The target is a bacterial DUF433 domain-containing protein: MRKQETELFTPAEAAVLSRLSLKAVNNAIDKKTVTARRTRAGRLLDEPALVYLSLERQLAGDTTPEFRRRLFAEIAAEPRRRVVSVGALKVDIGESRREVMERLKQLRRAERLVTVNPEIMGGNPVFRGTRVPVHQVAELLAKGETVERLCEDYPRVSEEMIRLAPIYAAAHPLRGRPRKQPWHGWKPVATWSIPIRDLK

The starting design is an 88-residue minibinder: MVSLLVKLYEPGSDEPANLLAVVKEPIDRAIIVDDIIISLYKGYYDTILVELPEKYEDYSNEELRELAKKAIEKVFPGYKIAKIDYFR

Co-folded model of the target and the binder:
């Protein structure tokens, strides 16, 4: 029986964890080969969706969308199985689950090394204990800079921080127009507050 | 979709919550409890966003508060709701 508490992931996080492009993840949601929950803040995916998406990298082009929808449904029905069946075909999902979980460990490690503070760099993520922007380091790596060179250029940023910058930056892309919080500009229709006499 | 912006007090206190001590990681996080989504956002450690699916759109604000209270107790045991802004 599935636990009542389940973590949900953004499409950018799902893309990183499943090794797909963000476009491919959004396309899978739009074509309903994977189910996402819609919220005011965006679309969110659960762990079975991530496992399926990891397999889509291998299956796209060789399977029909209907086969892939059935595969996702089977993964979601019993997420802890190593092998799921779609008709007569058996699909081993154990390696894909292991890869997703390993990537999640790397992402969570990267997140612990980053600070977001509105008073630092306008809220842009920086490496903990520094004012060095994480996305800037990730961009330099993507352009071919070496980890060794960046360690020399940024002596207060550890090698571990530099190596983890790409996974962080991909999971948490900078938006073109920064927002302070997702509810910015929302207008409530009502407000409730705990009565003062019930304090203490 | 109905959204509740919820501010919390620490257990047994009228001081604002510090949910960072509970989640142990300064990250954005979304958790589903039954069919209710609870989201935390980095930098807002006394505040959560509680989102209820459309089947609850016709519920009264008191009924919505009770649903949120139950979901919050499962994720953050002992925390008291101080304030709710309702978005319909």
């Amino acid at each position: 029986m599935r636990k009542q508490e389940t973590e949900l992931f953004t499409p950018a996080e799902a893309a990183v964890l499943s090794r797909l492009s963000l476009k491919a993840v959004n396309n899978a949601i739009d074509k309903k080969t994977v189910t996402a929950r819609r919220t005011r803040a965006g679309r969110l995916l659960d762990e079975p969706a991530l496992v399926y998406l990891s397999l889509e990298r291998q299956l796209a082009g060789d399977t029909t969308p209907e086969f892939r929808r059935r595969l996702f449904a089977e993964i979601a029905a019993e997420p802890r199985r190593r092998v799921v069946s779609v008709g007569a075909l058996k699909v081993d999902i154990g390696e894909s689950r292991r890869e997703v979980m390993e990537r999640l460990k790397q992402l969570r490690r990267a997140e612990r090394l980053v600070t977001v503070n509105p008073e630092i760099m306008g809220g842009n993520p920086v490496f903990r204990g520094t004012r060095v922007p994480v996305h800037q380091v990730a961009e330099l790596l993507a352009k071919g800079e070496t980890v060794e060179r960046l360690c020399e250029d940024y002596p207060r940023v550890s090698e571990e921080m530099i190596r983890l910058a790409p996974i962080y930056a991909a999971a948490h892309p900078l938006r073109g127009r920064p927002r302070k919080q997702p509810w910015h500009g929302w207008k409530p229709v009502a407000t409730w507050s705990i009565p003062i006499r019930d304090l203490k | 979709m109905v959204s509740l912006l919820v501010k919390l007090y620490e257990p047994g206190s009228d001081e604002p919550a510090n949910l960072l001590a509970v989640v142990k990681e300064p990250i954005d996080r979304a958790i589903i409890v039954d069919d209710i989504i609870i989201s935390l956002y980095k930098g807002y450690y006394d505040t959560i966003l509680v989102e209820l699916p459309e089947k609850y759109e016709d519920y009264s604000n008191e009924e919505l508060r009770e649903l949120a209270k139950k979901a919050i107790e499962k994720v953050f045991p002992g925390y008291k709701i101080a304030k709710i802004d309702y978005f319909r």

The site has two exposed strand edges. Binder strand 2 pairs with target Thr6 and Leu8, while strand 5 runs along target Val189 to Ile194. Other binder residues meet the target's Arg37–Arg40 loop, Trp183 and Trp186. All structures and outcomes here are computed, and none has been measured in the lab. Mutations are always in the binder, and each trial starts from the parent sequence, the best design so far.

## Trial 1: I37K

Ile37, in strand 3, rests against target Leu8 and Arg37. With lysine, the design ranks far lower. No reliable pose emerges, plausibly because a positive charge lands between a hydrophobic side chain and another cation.

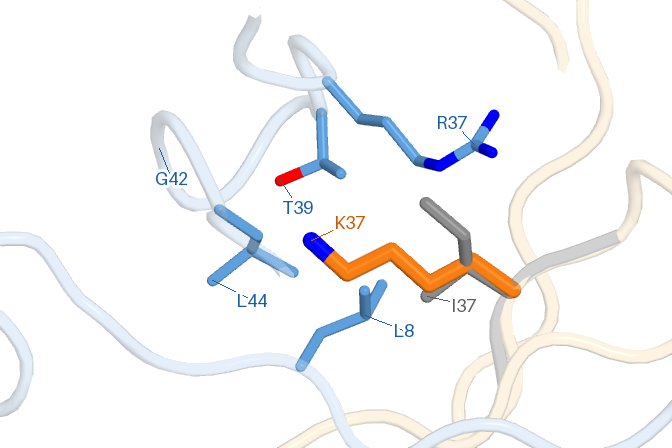
I37K overlaid on the parent's pose, with the old side chain gray, the new one orange, and target residues including Leu8 and Arg37 blue. The close-ups each come from a single predicted structure, whose polar contacts are dashed; the discussion ignores those that don't recur across predictions.

## Trial 2: R29K, A30F, K80R

In strand 2, Arg29 lies near target Arg108, and Ala30 meets target Leu8 only through a backbone hydrogen bond. Lys80, in strand 5, touches target Ile194. The variant is predicted to bind more tightly and becomes the parent sequence.

Phe30 keeps the bond and covers target Leu8, Ala41 and Leu44. Lys29 forms a salt bridge with target Glu7, and Arg80 meets target Lys200. Burying that hydrophobic patch probably helps, though no mutation is isolated.

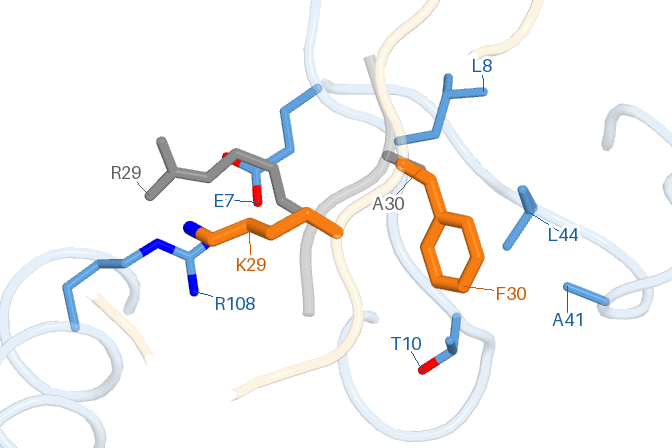
A30F and R29K with target Glu7, Leu8, Ala41, Leu44 and Arg108.

## Trial 3: I32R

Ile32, in strand 2, pairs with the backbone of target Thr6 and nestles against Thr6, Leu8 and Arg37. Predicted binding is much weaker. Arg32 holds no lasting contact, and binder Glu25 loses packing against target Glu111 and Arg112. A cation likely fits poorly beside target Leu8 and Arg37.

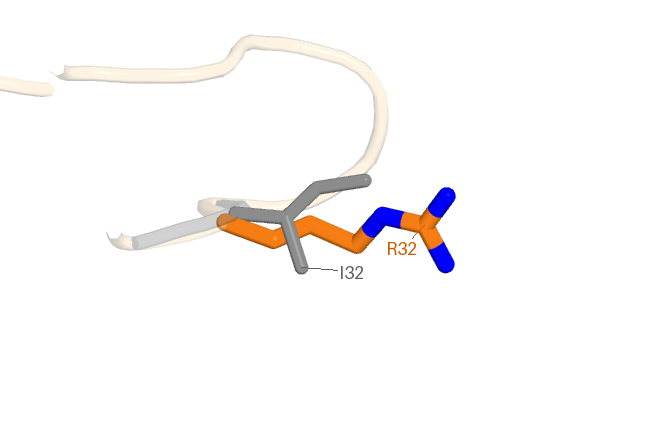
I32R, with the parent overlaid on the variant's pose.

## Trial 4: G12Y, F30S, A82K

Loop residue Gly12 grazes target Lys200, Phe30 covers the Leu8 patch, and Ala82 pairs with the backbone of target Ile194. This combination ranks lower. Ser30 and Lys82 keep their backbone bonds, but serine leaves the patch uncovered and Tyr12 finds no stable partner. The lost ring is the likeliest cause.

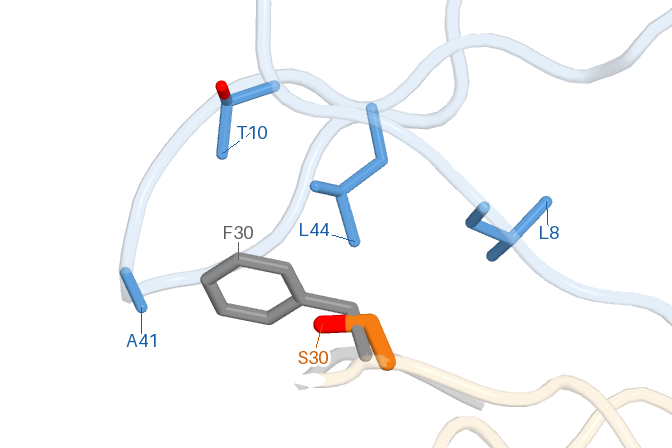
F30S with target Leu8, Thr10, Ala41 and Leu44.

## Trial 5: R80E

Arg80 lies against target Lys200. Reversing its charge gives a design that ranks far lower, with no dependable pose. The contacts don't explain this, since glutamate should complement a lysine.

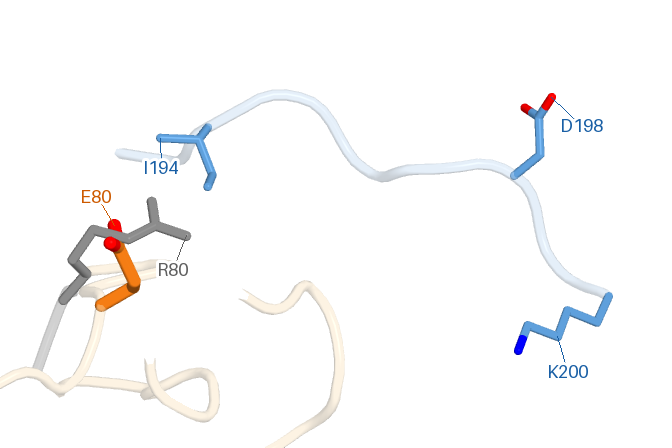
R80E with target Ile194, Asp198 and Lys200.

## Trial 6: V33I

Val33, in strand 2, touches target Glu5. The isoleucine version ranks higher and is carried forward. Its partner is unchanged, so the contacts offer no clear reason. An extra carbon may fit more snugly while preserving the beta-branching that suits a strand.

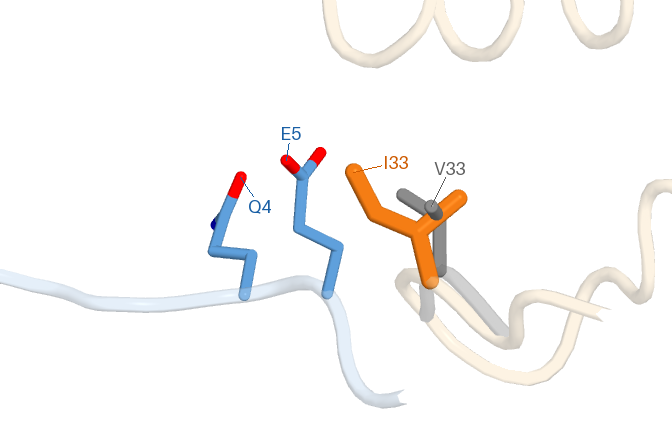
V33I with target Gln4 and Glu5.

## Trial 7: F30W, T47I, I81M

Phe30 sits on the Leu8 patch, here including target Thr10. Thr47, in strand 4, touches target Trp183, and Ile81 touches target Trp192. The variant is predicted to bind much more weakly. The pose shifts: Ile47 keeps its partner, Met81 makes only glancing contacts, and Trp30 loses both patch and backbone bond. Tryptophan may be too large, though the other mutations could contribute.

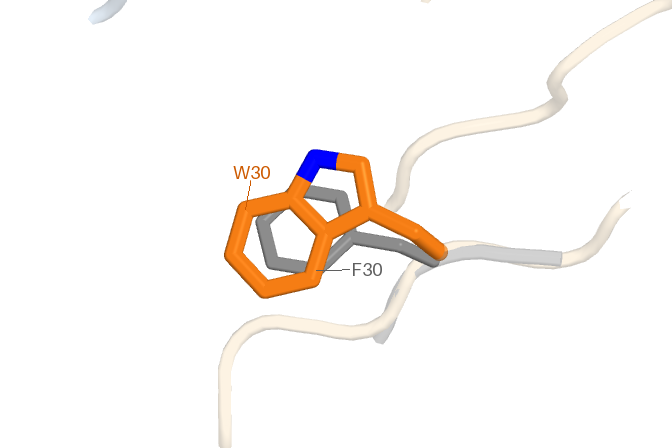
F30W, with the parent superimposed on the variant's pose.

## Trial 8: D14Y, K29E, G43Y

Loop residue Asp14 touches target Leu199, Lys29 is near target Arg108, and Gly43, also in a loop, has no regular partner. The result ranks far lower. Without a trustworthy pose the cause is unclear, although replacing a loop glycine can strain the backbone or crowd its neighbours.

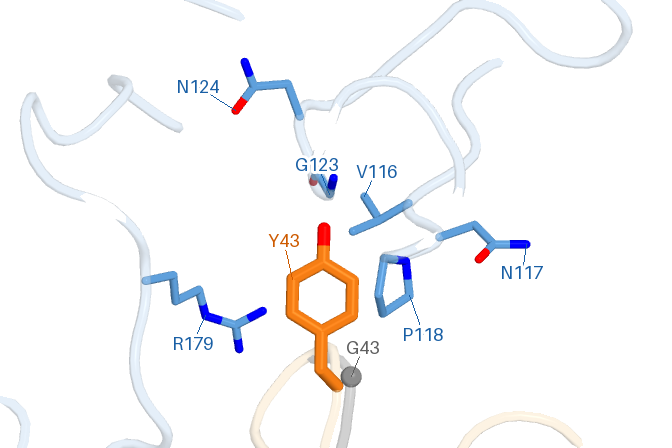
G43Y overlaid on the parent's pose, near target Val116, Pro118 and Arg179.

## Trial 9: K83Y

Lys83, in strand 5, leans on target Thr191. Tyrosine weakens predicted binding. The binder adopts a different pose, where Tyr83 only brushes target Gln136, suggesting that the ring suits the original strand pairing less well than a flexible side chain.

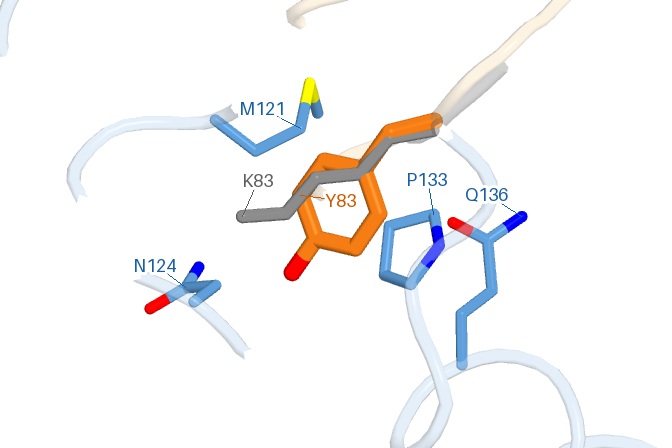
K83Y near target Pro133 and Gln136, with the parent overlaid on the variant's pose.

## Trial 10: K74N

Lys74, in helix 2, skims target Arg2, Gln4 and Glu5. The mutant ranks higher and becomes the parent sequence. Asn74 retains only faint contact with target Glu5. Removing a charge near target Arg2 might help, but these contacts explain little.

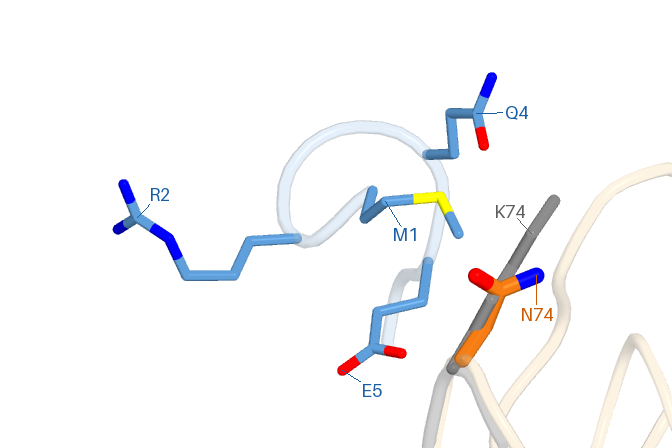
K74N with target Arg2, Gln4 and Glu5.

## Trial 11: K29R, F30A, K83E

Lys29 neighbours target Arg108, Phe30 covers the Leu8 patch, and Lys83 touches target Thr191. The model predicts much weaker binding. Arg29 forms a salt bridge with target Glu7 and Glu83 keeps the threonine contact, but Ala30 offers only its backbone bond. As with serine, the bare patch is the leading suspect.

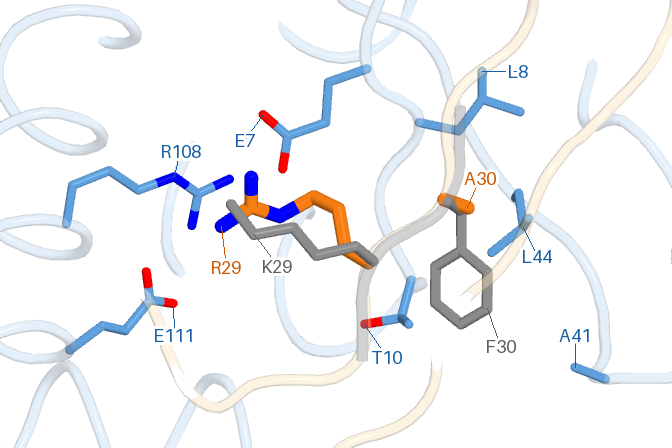
F30A and K29R with target Glu7, Leu8, Leu44 and Arg108.

## Trial 12: I32R, S39Y, Y41F

Ile32 contacts target Thr6, Leu8 and Arg37. Ser39, in strand 3, has no steady partner, and loop residue Tyr41 touches target Ala41 and Pro182. Together, the mutations rank far lower.

Tyr39 grazes target Ala41, and Phe41 meets target Pro182 and Trp183. Arg32 still pairs with target Thr6, but loses Leu8 and puts its charge near Arg37. Since I32R was costly alone, it probably accounts for much of the drop.

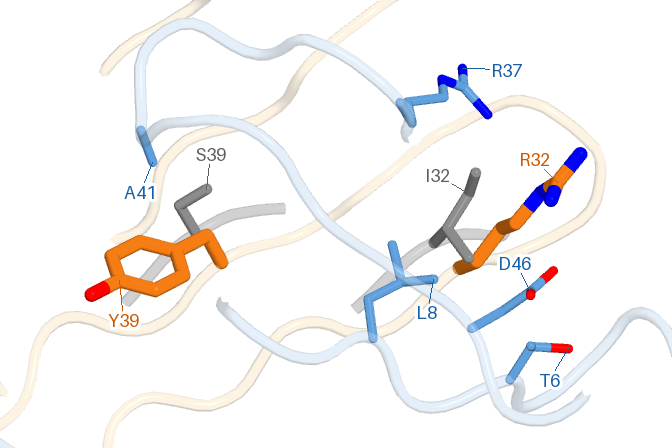
I32R and S39Y with target Thr6, Leu8, Arg37 and Ala41.

## Trial 13: M1W

The binder's Met1 just reaches target Arg38. With tryptophan, the design ranks lower. Trp1 lies against target Arg37 and Thr39, but binder Ser3 loses its hydrogen bond and packing with target Arg40. The new contacts may displace more useful ones.

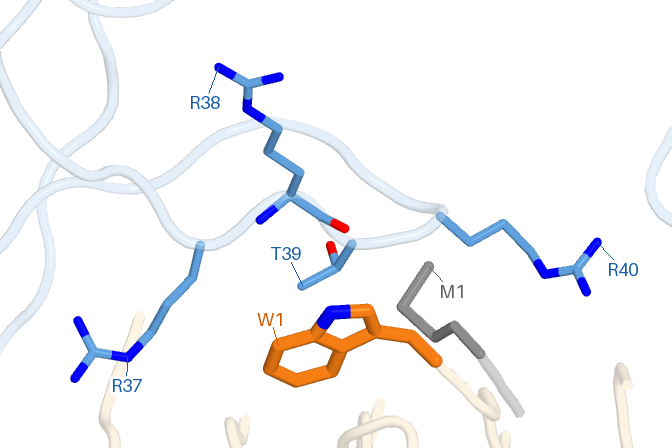
M1W with target Arg37 through Arg40.

## Trial 14: P26S, Y41L, R65K

Loop residue Pro26 touches target Val116, Tyr41 meets target Ala41 and Pro182, and Arg65, in helix 2, lies on target Trp192. Predicted binding is far weaker, and the pose becomes uncertain. Losing proline's rigidity or the flat faces of tyrosine and arginine could each matter.

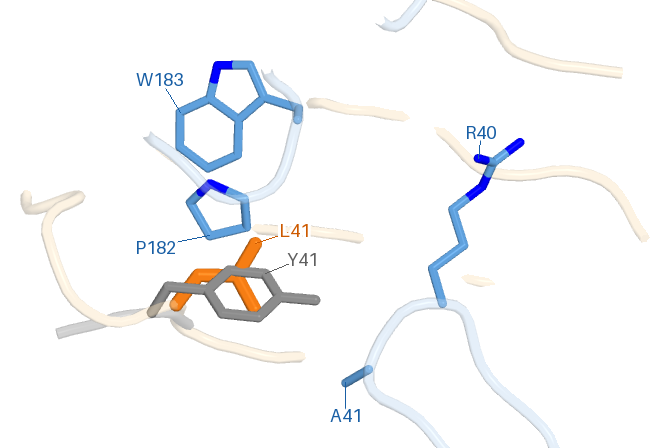
Y41L overlaid on the parent's pose, with target Ala41, Pro182 and Trp183.

## Trial 15: I27E, D28R, F30Y

In the loop before strand 2, Ile27 contacts target Glu111 and His172, while Asp28 brushes target Glu13 and Arg175. Phe30 covers the Leu8 patch. This variant ranks far lower.

Tyr30 keeps phenylalanine's contacts, Glu27 touches target His172 and hydrogen-bonds to Tyr168, and Arg28 hardly engages. The contacts don't single out a cause. Burying a hydroxyl or placing an acid near target Glu111 might be costly.

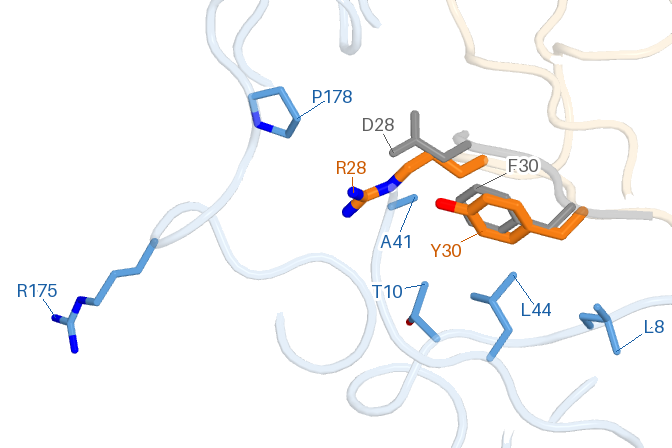
F30Y and D28R with target Leu8, Leu44 and Arg175.

## Trial 16: D14L, E25S, F30P

Asp14 touches target Leu199 and hydrogen-bonds to the Lys200 backbone. Glu25 forms a salt bridge with target Arg112, and Phe30 pairs with and covers target Leu8. The design is predicted to bind far more weakly. In a shifted pose, Leu14 keeps only target Leu199, while Ser25 and Pro30 disengage. Proline lacks the backbone NH used in strand pairing, which likely compounds the lost ring and salt bridge.

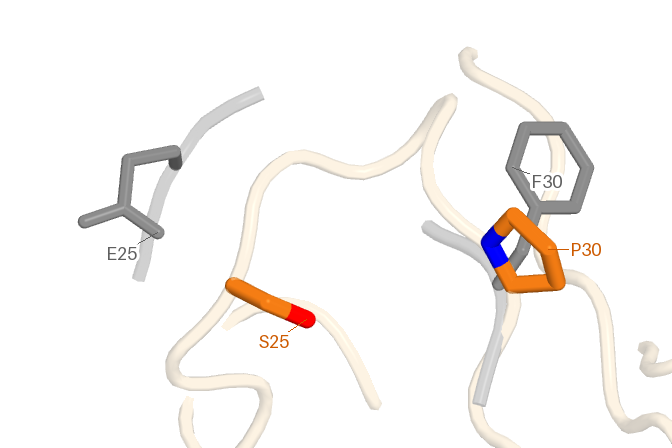
F30P and E25S, with the parent overlaid on the variant's pose.

## Trial 17: Y9F, K83E, Y86F

Tyr9, in strand 1, touches target Ile194 and Leu199. Lys83 meets target Thr191, and Tyr86 lies along target Val189 to Trp192. The variant ranks higher, and its mutations are kept. Each new residue retains the same contacts, so the reason is uncertain. Dropping the hydroxyls may ease burial of the rings, but Glu83 could also contribute.

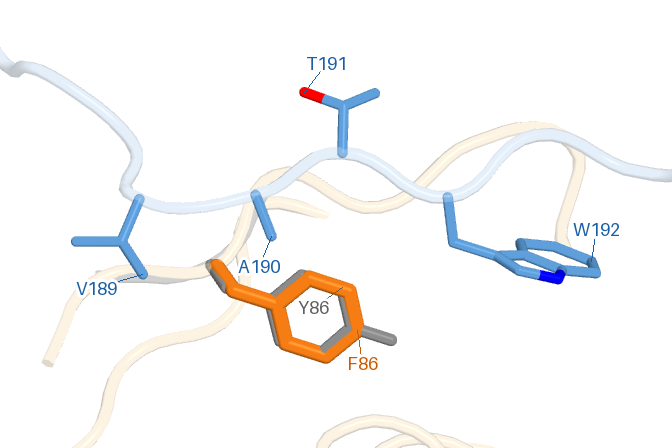
Y86F with target Val189 through Trp192.

## What the predictions favor

The best design comes from trial 17. It carries Y9F, R29K, A30F, V33I, K74N, K80R, K83E and Y86F, and ranks far higher than the start.

Its sequence is: MVSLLVKLFEPGSDEPANLLAVVKEPIDKFIIIDDIIISLYKGYYDTILVELPEKYEDYSNEELRELAKKAIENVFPGYRIAEIDFFR

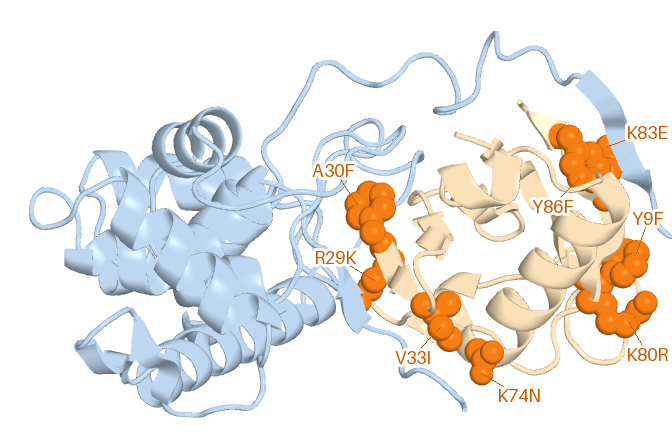
The final complex, with the target pale blue, the binder pale orange, and side chains that differ from the start as orange spheres.

The predictions favor a binder that pairs with both target strand edges and covers the adjoining nonpolar surface. Around target Leu8, that means isoleucine at binder positions 32, 33 and 37, and apparently phenylalanine at 30. Every variant replacing Phe30 ranks lower, though always with other mutations present.

Along target Val189 to Ile194, binder Ala82, Ile84 and Phe86 supply the backbone bonds, while Phe9, Ile81 and Phe87 add hydrophobic packing. The best design also keeps polar links from binder Ser3 and Glu51 to target Arg40, and from binder Glu25 to target Arg112.

The clearest things to avoid are positive charge at 32 or 37 and glutamate at 80, where the starting and best designs have a basic residue. Tryptophan at 1 and tyrosine at 83 carry smaller predicted costs.